Engineer: What surface of the target does the binder cover?

Analyst: A largely hydrophobic patch of helix and strand, edged by acidic residues, on a bacterial oxidoreductase FAD/NAD(P)-binding domain-containing protein. The structures and outcomes here are all computed predictions, untested by experiment.

Engineer: The target sequence is MTAGLPFLFVASGTGISPFHSFVKQYEGLDYQVLHGVRLAEESYEREEYESGRYIACTSQDEKGDFHGRVTDYLIANPVNSDTLCYLCGNCDMIHDVFDILEKQGVKSENILTEVYF

The starting 72-residue helical minibinder is SEERRRLRRNARRFRAIYREVAAEFGLSPRARSRKRFRLFAILLEILAEYGERDDVSDEEVRRQFRERYAAQ

Computed backbone of the complex, before any changes:
Amino acid sequence: MTAGLPFLFVASGTGISPFHSFVKQYEGLDYQVLHGVRLAEESYEREEYESGRYIACTSQDEKGDFHGRVTDYLIANPVNSDTLCYLCGNCDMIHDVFDILEKQGVKSENILTEVYF
Amino acid sequence: SEERRRLRRNARRFRAIYREVAAEFGLSPRARSRKRFRLFAILLEILAEYGERDDVSDEEVRRQFRERYAAQ
Repeated sequence: MTAGLPFLFVASGTGISPFHSFVKQYEGLDYQVLHGVRLAEESYEREEYESGRYIACTSQDEKGDFHGRVTDYLIANPVNSDTLCYLCGNCDMIHDVFDILEKQGVKSENILTEVYF
Repeated sequence: SEERRRLRRNARRFRAIYREVAAEFGLSPRARSRKRFRLFAILLEILAEYGERDDVSDEEVRRQFRERYAAQ
């Protein structure tokens, strides 16, 4: 698939696990993963993603791919309104990201959320 | 493209079925559980395998959810 990103996966902490399994199973999937962690060492599986498809948003160090929260990244890097969005992690992250995506034109029917600690 | 439209249609179809199956298994979205998280992972597996196809029925998708959930 060569047209824009059909999938956006936003995770905090260990909420990344279903997305990791998903992208490993489906070669050629058009996706972007945003993973919110405190420190870069918490992004243990980052090498298992295609180059450029995974962004570690590290809020408490500068060693990640982006210094800040996933919300900061999305504000700076808006998604196309037809993107399919999957959010998995803590409630605060999900709430904030959902709001940003809707303001960017993503319809709520294209956003699926799952709370995970 | 037609592939993107098909994928969006199927993602919505499969999400609706996911919600039906979750309810059938008594997996409340408010009462977070490892079982609900596992079913969510199965949704993504099914999307990866079937999302760009146009020859898969809702009944087949339901069967895939139930089989994979029972196997895990």

The first design mutates the binder's Arg32 to Leu and Leu47 to Tyr. What do those residues touch?

Analyst: Arg32 lies against the target's tail, Val115 to Phe117, and Leu47, in the second helix, meets target Phe22. The design is predicted to bind more weakly and has no reliable placement. Either mutation could be responsible, so the start remains the parent sequence, the one to build on.

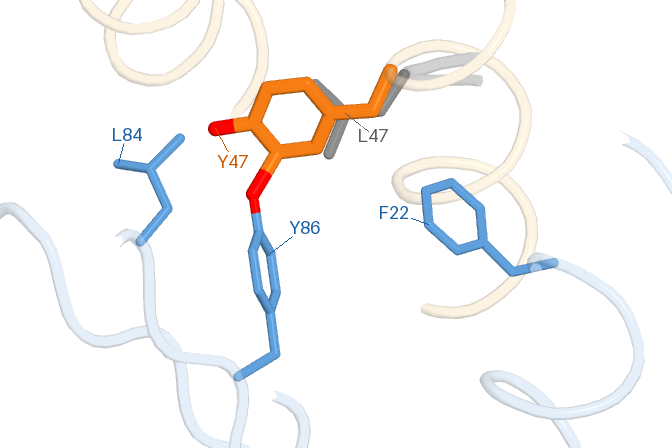
Leu47 to Tyr near target Phe22, Leu84 and Tyr86, with the old side chain gray, the new one orange and target residues blue. In every panel, a dashed line is a polar contact in that particular model; only those that persist from model to model count as bonds in the text.

Engineer: What about Arg4 to Tyr with Tyr69 to Phe?

Analyst: Arg4, in the first helix, touches target Ala3, while Tyr69, in the third, has no lasting contact. Tighter binding is predicted, and both mutations are kept. Tyr4 rests on target Pro6, a plausible partner for an aromatic ring, though the two effects are not separated.

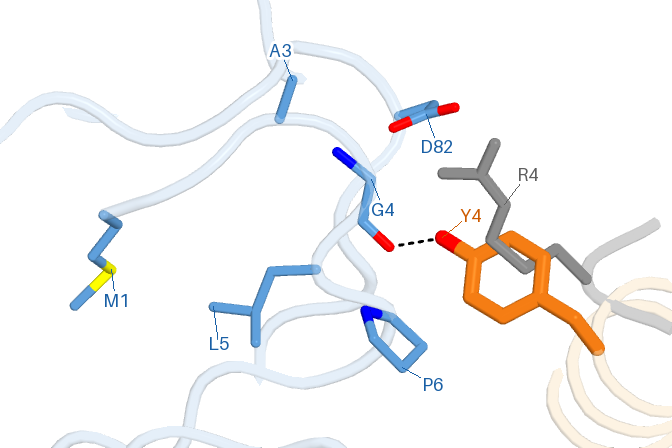
Arg4 to Tyr near target Ala3, Gly4 and Pro6.

Engineer: And Arg30 to Glu?

Analyst: This loop arginine has no regular partner on the target. Predicted binding is about the same, so the parent sequence stays. Glu30 finds no partner either, probably explaining why the charge reversal matters little.

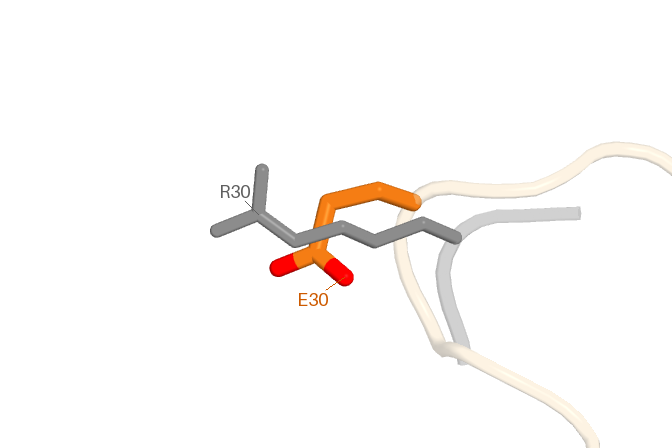
Arg30 to Glu, with no target residue near enough to draw.

Engineer: Suppose Arg8 goes to Tyr and Arg32 to Pro.

Analyst: Arg8 contacts target Asp82 and Leu84, hydrogen bonding to the Asp82 backbone, and Arg32 touches target Val115 and Phe117. The pair is predicted to bind about as tightly and is not adopted. Tyr8 retains only Leu84 and Pro32 only Val115. New polar contacts elsewhere may compensate.

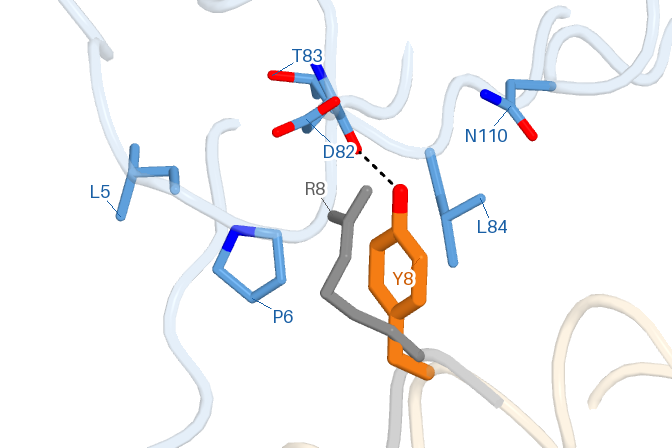
Arg8 to Tyr near target Asp82 and Leu84.

Engineer: How about Arg8 to Tyr with Arg15 to Met and Phe37 to Tyr?

Analyst: Arg8 has those same partners. Arg15 bonds to the target's Glu109 backbone and touches Asn110 and Leu112, while Phe37 sits against target Pro18, Cys88 and Tyr116. This design is predicted to bind more tightly and becomes the parent sequence.

Tyr8 preserves the arginine's contacts, Met15 reaches target Tyr86, and Tyr37 adds a backbone hydrogen bond with target Glu114. The binder's Arg19 takes over bonding to Glu109. Methionine may suit the nonpolar surface around Tyr86 and Leu112, but no mutation is isolated.

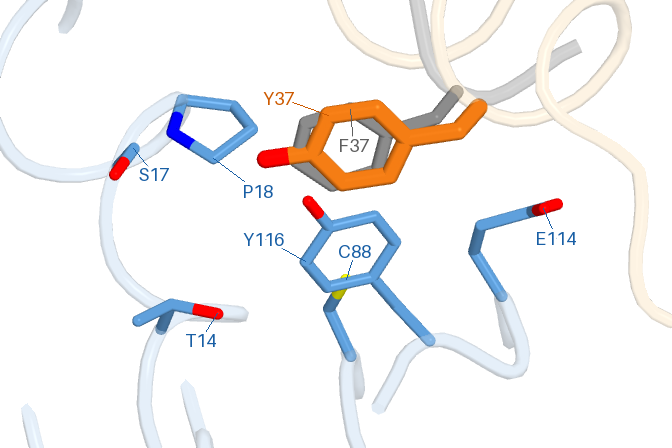
Phe37 to Tyr among target Pro18, Cys88, Glu114 and Tyr116.

Engineer: What does Tyr18 to Phe do?

Analyst: Tyr18, in the first helix, leans on target Leu112 and hydrogen bonds to Glu114. The prediction is tighter binding, so the mutation carries forward. Phe18 keeps Leu112 and gives up the bond. Perhaps that bond does not repay the cost of stripping water from the hydroxyl.

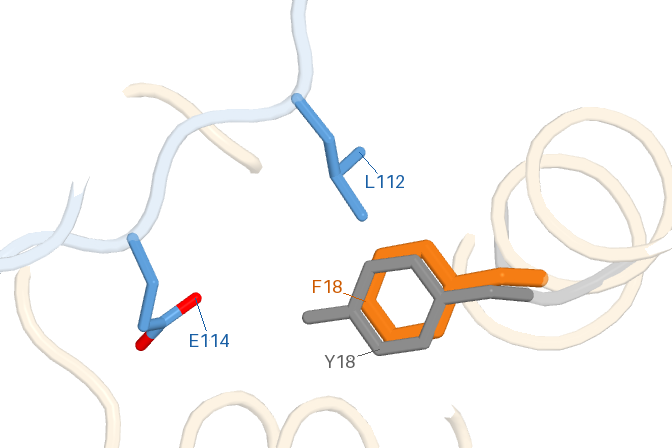
Tyr18 to Phe beside target Leu112 and Glu114.

Engineer: Next, Met15 to His, Arg32 to Glu and Arg34 to Leu?

Analyst: Met15 spans target Tyr86, Asn110 and Leu112, Arg32 touches target Phe117, and Arg34 has no stable contact. The design is predicted to bind much more weakly and is dropped. His15 holds only Leu112, Glu32 leaves the target, and Leu34 makes no contact. The binder's Arg12 and Arg19 also lose polar links to target Glu109. Reduced packing and an acid near the target's terminal carboxylate could both contribute.

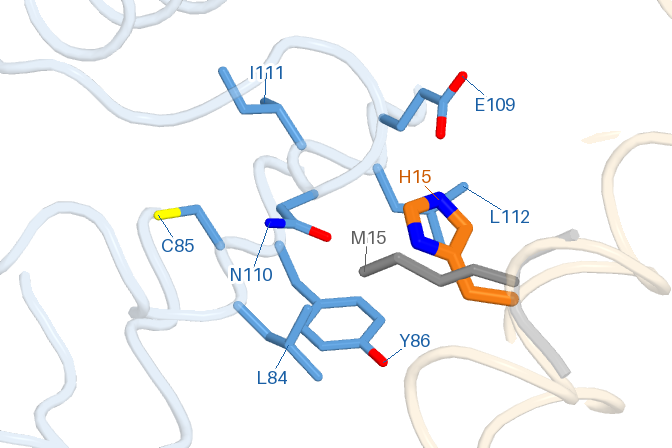
Met15 to His near target Tyr86, Asn110 and Leu112.

Engineer: And Arg30 to Glu, Ala31 to Lys and Leu43 to Tyr?

Analyst: The two loop residues have no consistent contact, and Leu43, in the second helix, only grazes target Tyr86 and Leu112. Together the mutations are predicted to bind more tightly, giving a new parent sequence. Tyr43 packs against both and hydrogen bonds to Tyr86, whereas Glu30 and Lys31 just brush target Val115. The larger ring filling a gap is a likely explanation, though it is not tested alone.

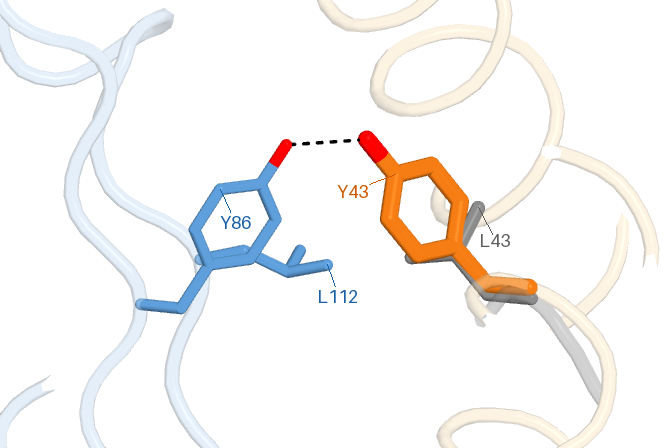
Leu43 to Tyr beside target Tyr86 and Leu112.

Engineer: What happens with Tyr4 to Lys and Glu52 to Asp?

Analyst: In this parent's model, Tyr4 bonds to the backbone of target Gly28 and Asp30, and Glu52 bonds to target Tyr26. Predicted binding hardly moves, and neither mutation is kept. Lys4 forms a salt bridge with target Asp30, while the shorter Asp52 scarcely reaches Tyr26, so gains and losses may cancel.

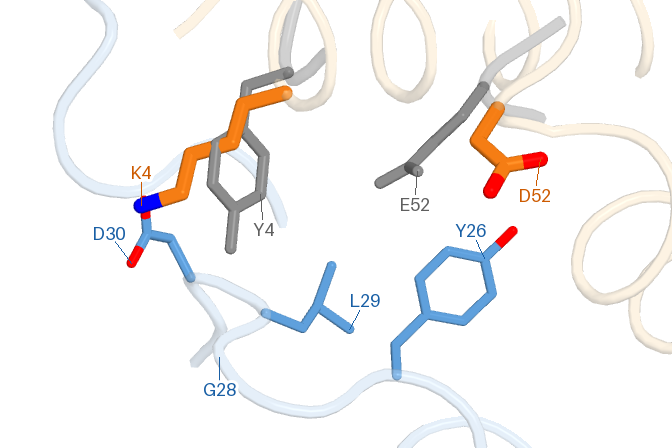
Tyr4 to Lys and Glu52 to Asp near target Tyr26, Gly28 and Asp30.

Engineer: What if Glu30 returns to Arg and Tyr37 to Phe?

Analyst: Glu30 skims target Val115, and Tyr37 contacts target Pro18, Glu114 and Tyr116. The design is predicted to bind about equally well, leaving the parent sequence in place. Arg30 also skims Val115, and Phe37 only brushes Glu114. The contacts do not explain why that loss costs so little.

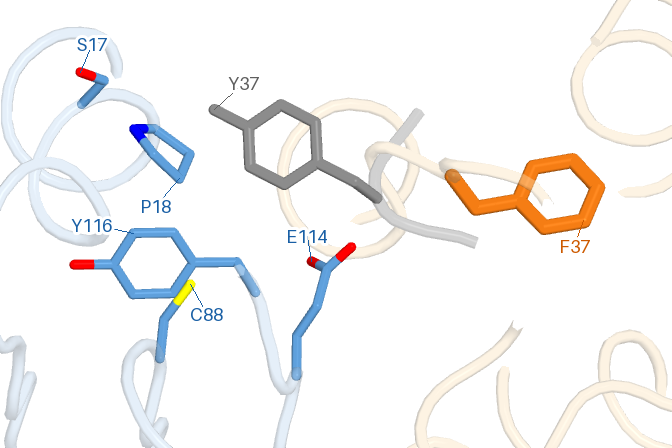
Tyr37 to Phe near target Pro18, Glu114 and Tyr116.

Engineer: Does Ser57 to Thr matter?

Analyst: Ser57 is in a loop off the interface. No real change in binding is predicted, and the parent sequence stands. Thr57 also stays clear of the target, so its extra methyl presumably has nothing there to touch.

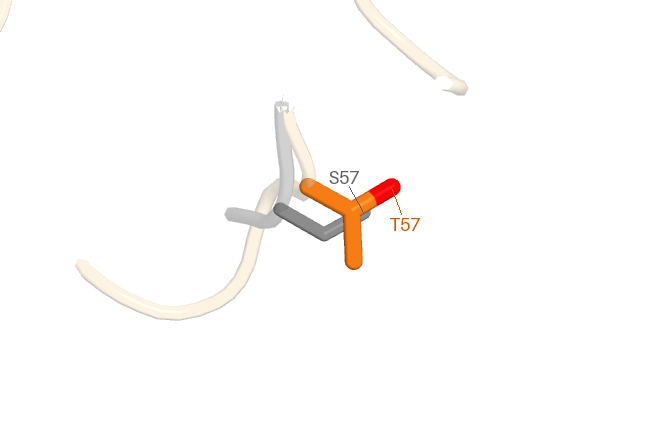
Ser57 to Thr, with no target residue within drawing range.

Engineer: How about Ala11 to Leu, Met15 to Leu and Ala48 to Ile?

Analyst: Ala11 faces target Phe7, Ala48 faces target Phe22, and Met15 covers target Tyr86, Asn110 and Leu112. Far weaker binding is predicted, with no dependable docking, and the design is discarded. Bulky replacements for the alanines may push the helices off the target, though losing methionine's flexibility could also hurt.

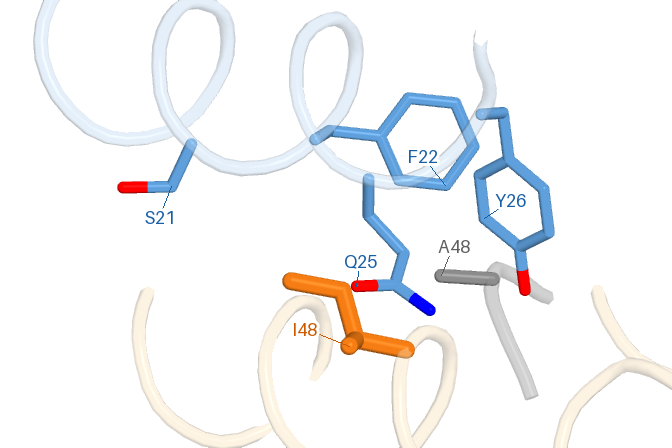
Ala48 to Ile near target Phe22, Gln25 and Tyr26.

Engineer: And Glu30 to Ile, Tyr37 to Trp and Phe40 to Tyr?

Analyst: Glu30 and Tyr37 sit as before, and Phe40 nestles among target Pro18, Phe19, Cys88, Leu112 and Glu114. This combination is predicted to bind more weakly and is set aside. Tyr40 adds target Tyr86 and a backbone bond with Glu114, but Trp37 only grazes Glu114, and Ile30 stays marginal. The binder's Arg36 loses its bond to target Thr113, so the larger rings may be disturbing their neighbors.

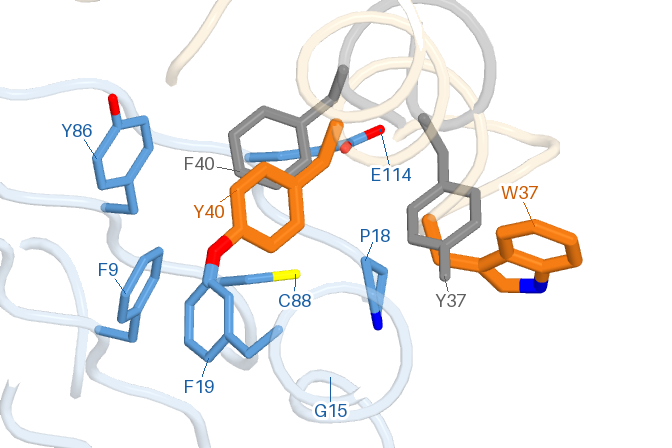
Phe40 to Tyr and Tyr37 to Trp near target Pro18, Phe19, Tyr86 and Glu114.

Engineer: What about Phe18 to Tyr with Lys31 to Glu?

Analyst: Phe18 rests on target Leu112, and Lys31 lightly touches target Val115. Binding is predicted to weaken, so the parent sequence is retained. Tyr18 keeps Leu112 without regaining the Glu114 bond, and Glu31 loses contact. That fits the earlier preference for phenylalanine, although the charge reversal may contribute.

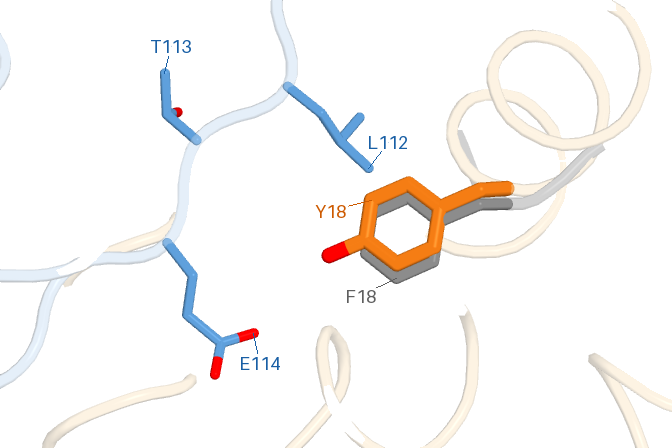
Phe18 to Tyr near target Leu112, Thr113 and Glu114.

Engineer: And Arg32 to Pro by itself?

Analyst: Arg32 now lies along target Tyr116 and Phe117 and bonds to the Tyr116 backbone. The mutant is predicted to bind more weakly and is not kept. Pro32 reaches only target Val115, suggesting that arginine's length and hydrogen bonding help hold the tail. In the earlier pairing, Tyr8 or the different parent may mask this cost.

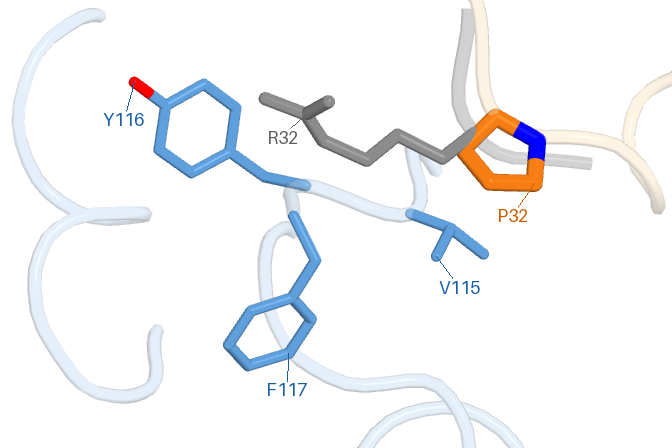
Arg32 to Pro beside target Val115, Tyr116 and Phe117.

Engineer: Take Arg32 to Ala with Leu44 to Glu.

Analyst: Arg32 holds that tail, and Leu44 sits against target Pro18, Phe19 and Phe22. The model predicts much weaker binding and no trustworthy arrangement, so the parent sequence is unchanged. Burying a carboxylate among nonpolar rings is probably costly, and alanine cannot reach as arginine does.

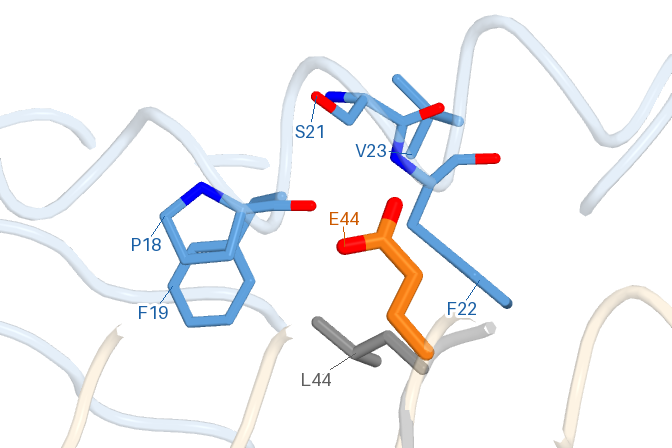
Leu44 to Glu, overlaid on the parent's pose, near target Pro18, Phe19 and Phe22.

Engineer: What about Ser33 to Asp with Ser57 to Thr?

Analyst: Ser33, in a loop, just touches target Glu114, and Ser57 is off the interface. The pair is predicted to bind more tightly and is adopted. Asp33 brushes target Glu114 and Val115, while Thr57 makes no lasting contact. Since Thr57 alone changes little, Asp33 is the likelier cause. Its contacts do not explain the gain, but it might stabilize the start of the second helix.

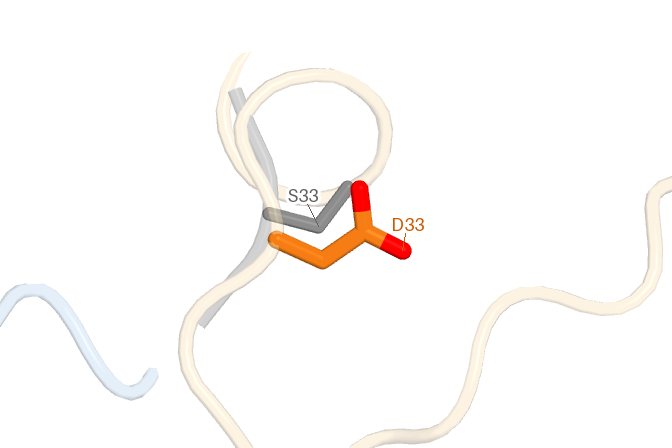
Ser33 to Asp, with no target residue close enough to show.

Engineer: Which design is best overall?

Analyst: That one, which is predicted to bind far more tightly than the start, with a confidently modelled interface. Its sequence is SEEYRRLYRNARRFMAIFREVAAEFGLSPEKRDRKRYRLFAIYLEILAEYGERDDVTDEEVRRQFRERFAAQ

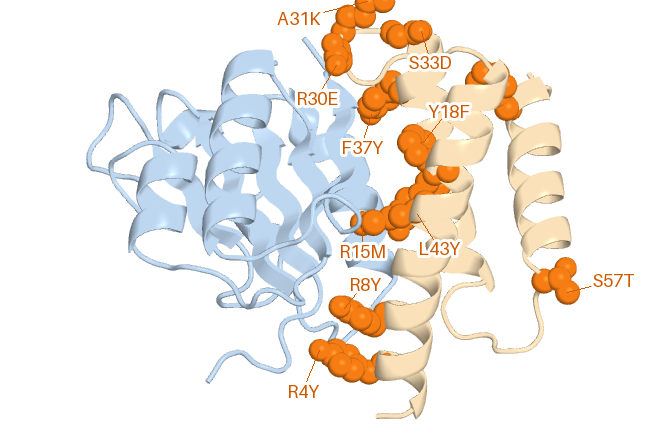
The final complex, with the target pale blue, the binder pale orange and side chains that differ from the start as orange spheres.

Engineer: So what does this target want from a binder?

Analyst: The predictions favor a nonpolar center. The binder's Phe40, Leu44 and Leu47 cover the target's helical patch at Pro18, Phe19 and Phe22. Met15, Phe18 and Tyr43 gather on target Leu112, with Tyr43 also bonding to Tyr86. Small alanines at 11 and 48 fit against target Phe7 and Phe22.

Around that center, they favor arginines at binder positions 12 and 19 for target Glu109, 36 for Glu114 and 32 for the tail, plus Asp33 in the loop. Tyr8 covers target Leu84, position 37 accepts Tyr or Phe, and positions 4 and 30 appear tolerant.

The clearest things to avoid are proline at 32 and a hydroxyl at 18. Judging from combined mutations, the predictions also disfavor other replacements of Arg32, an acid at 44, His or Leu at 15, extra bulk at 11 and 48, and Trp37 with Tyr40.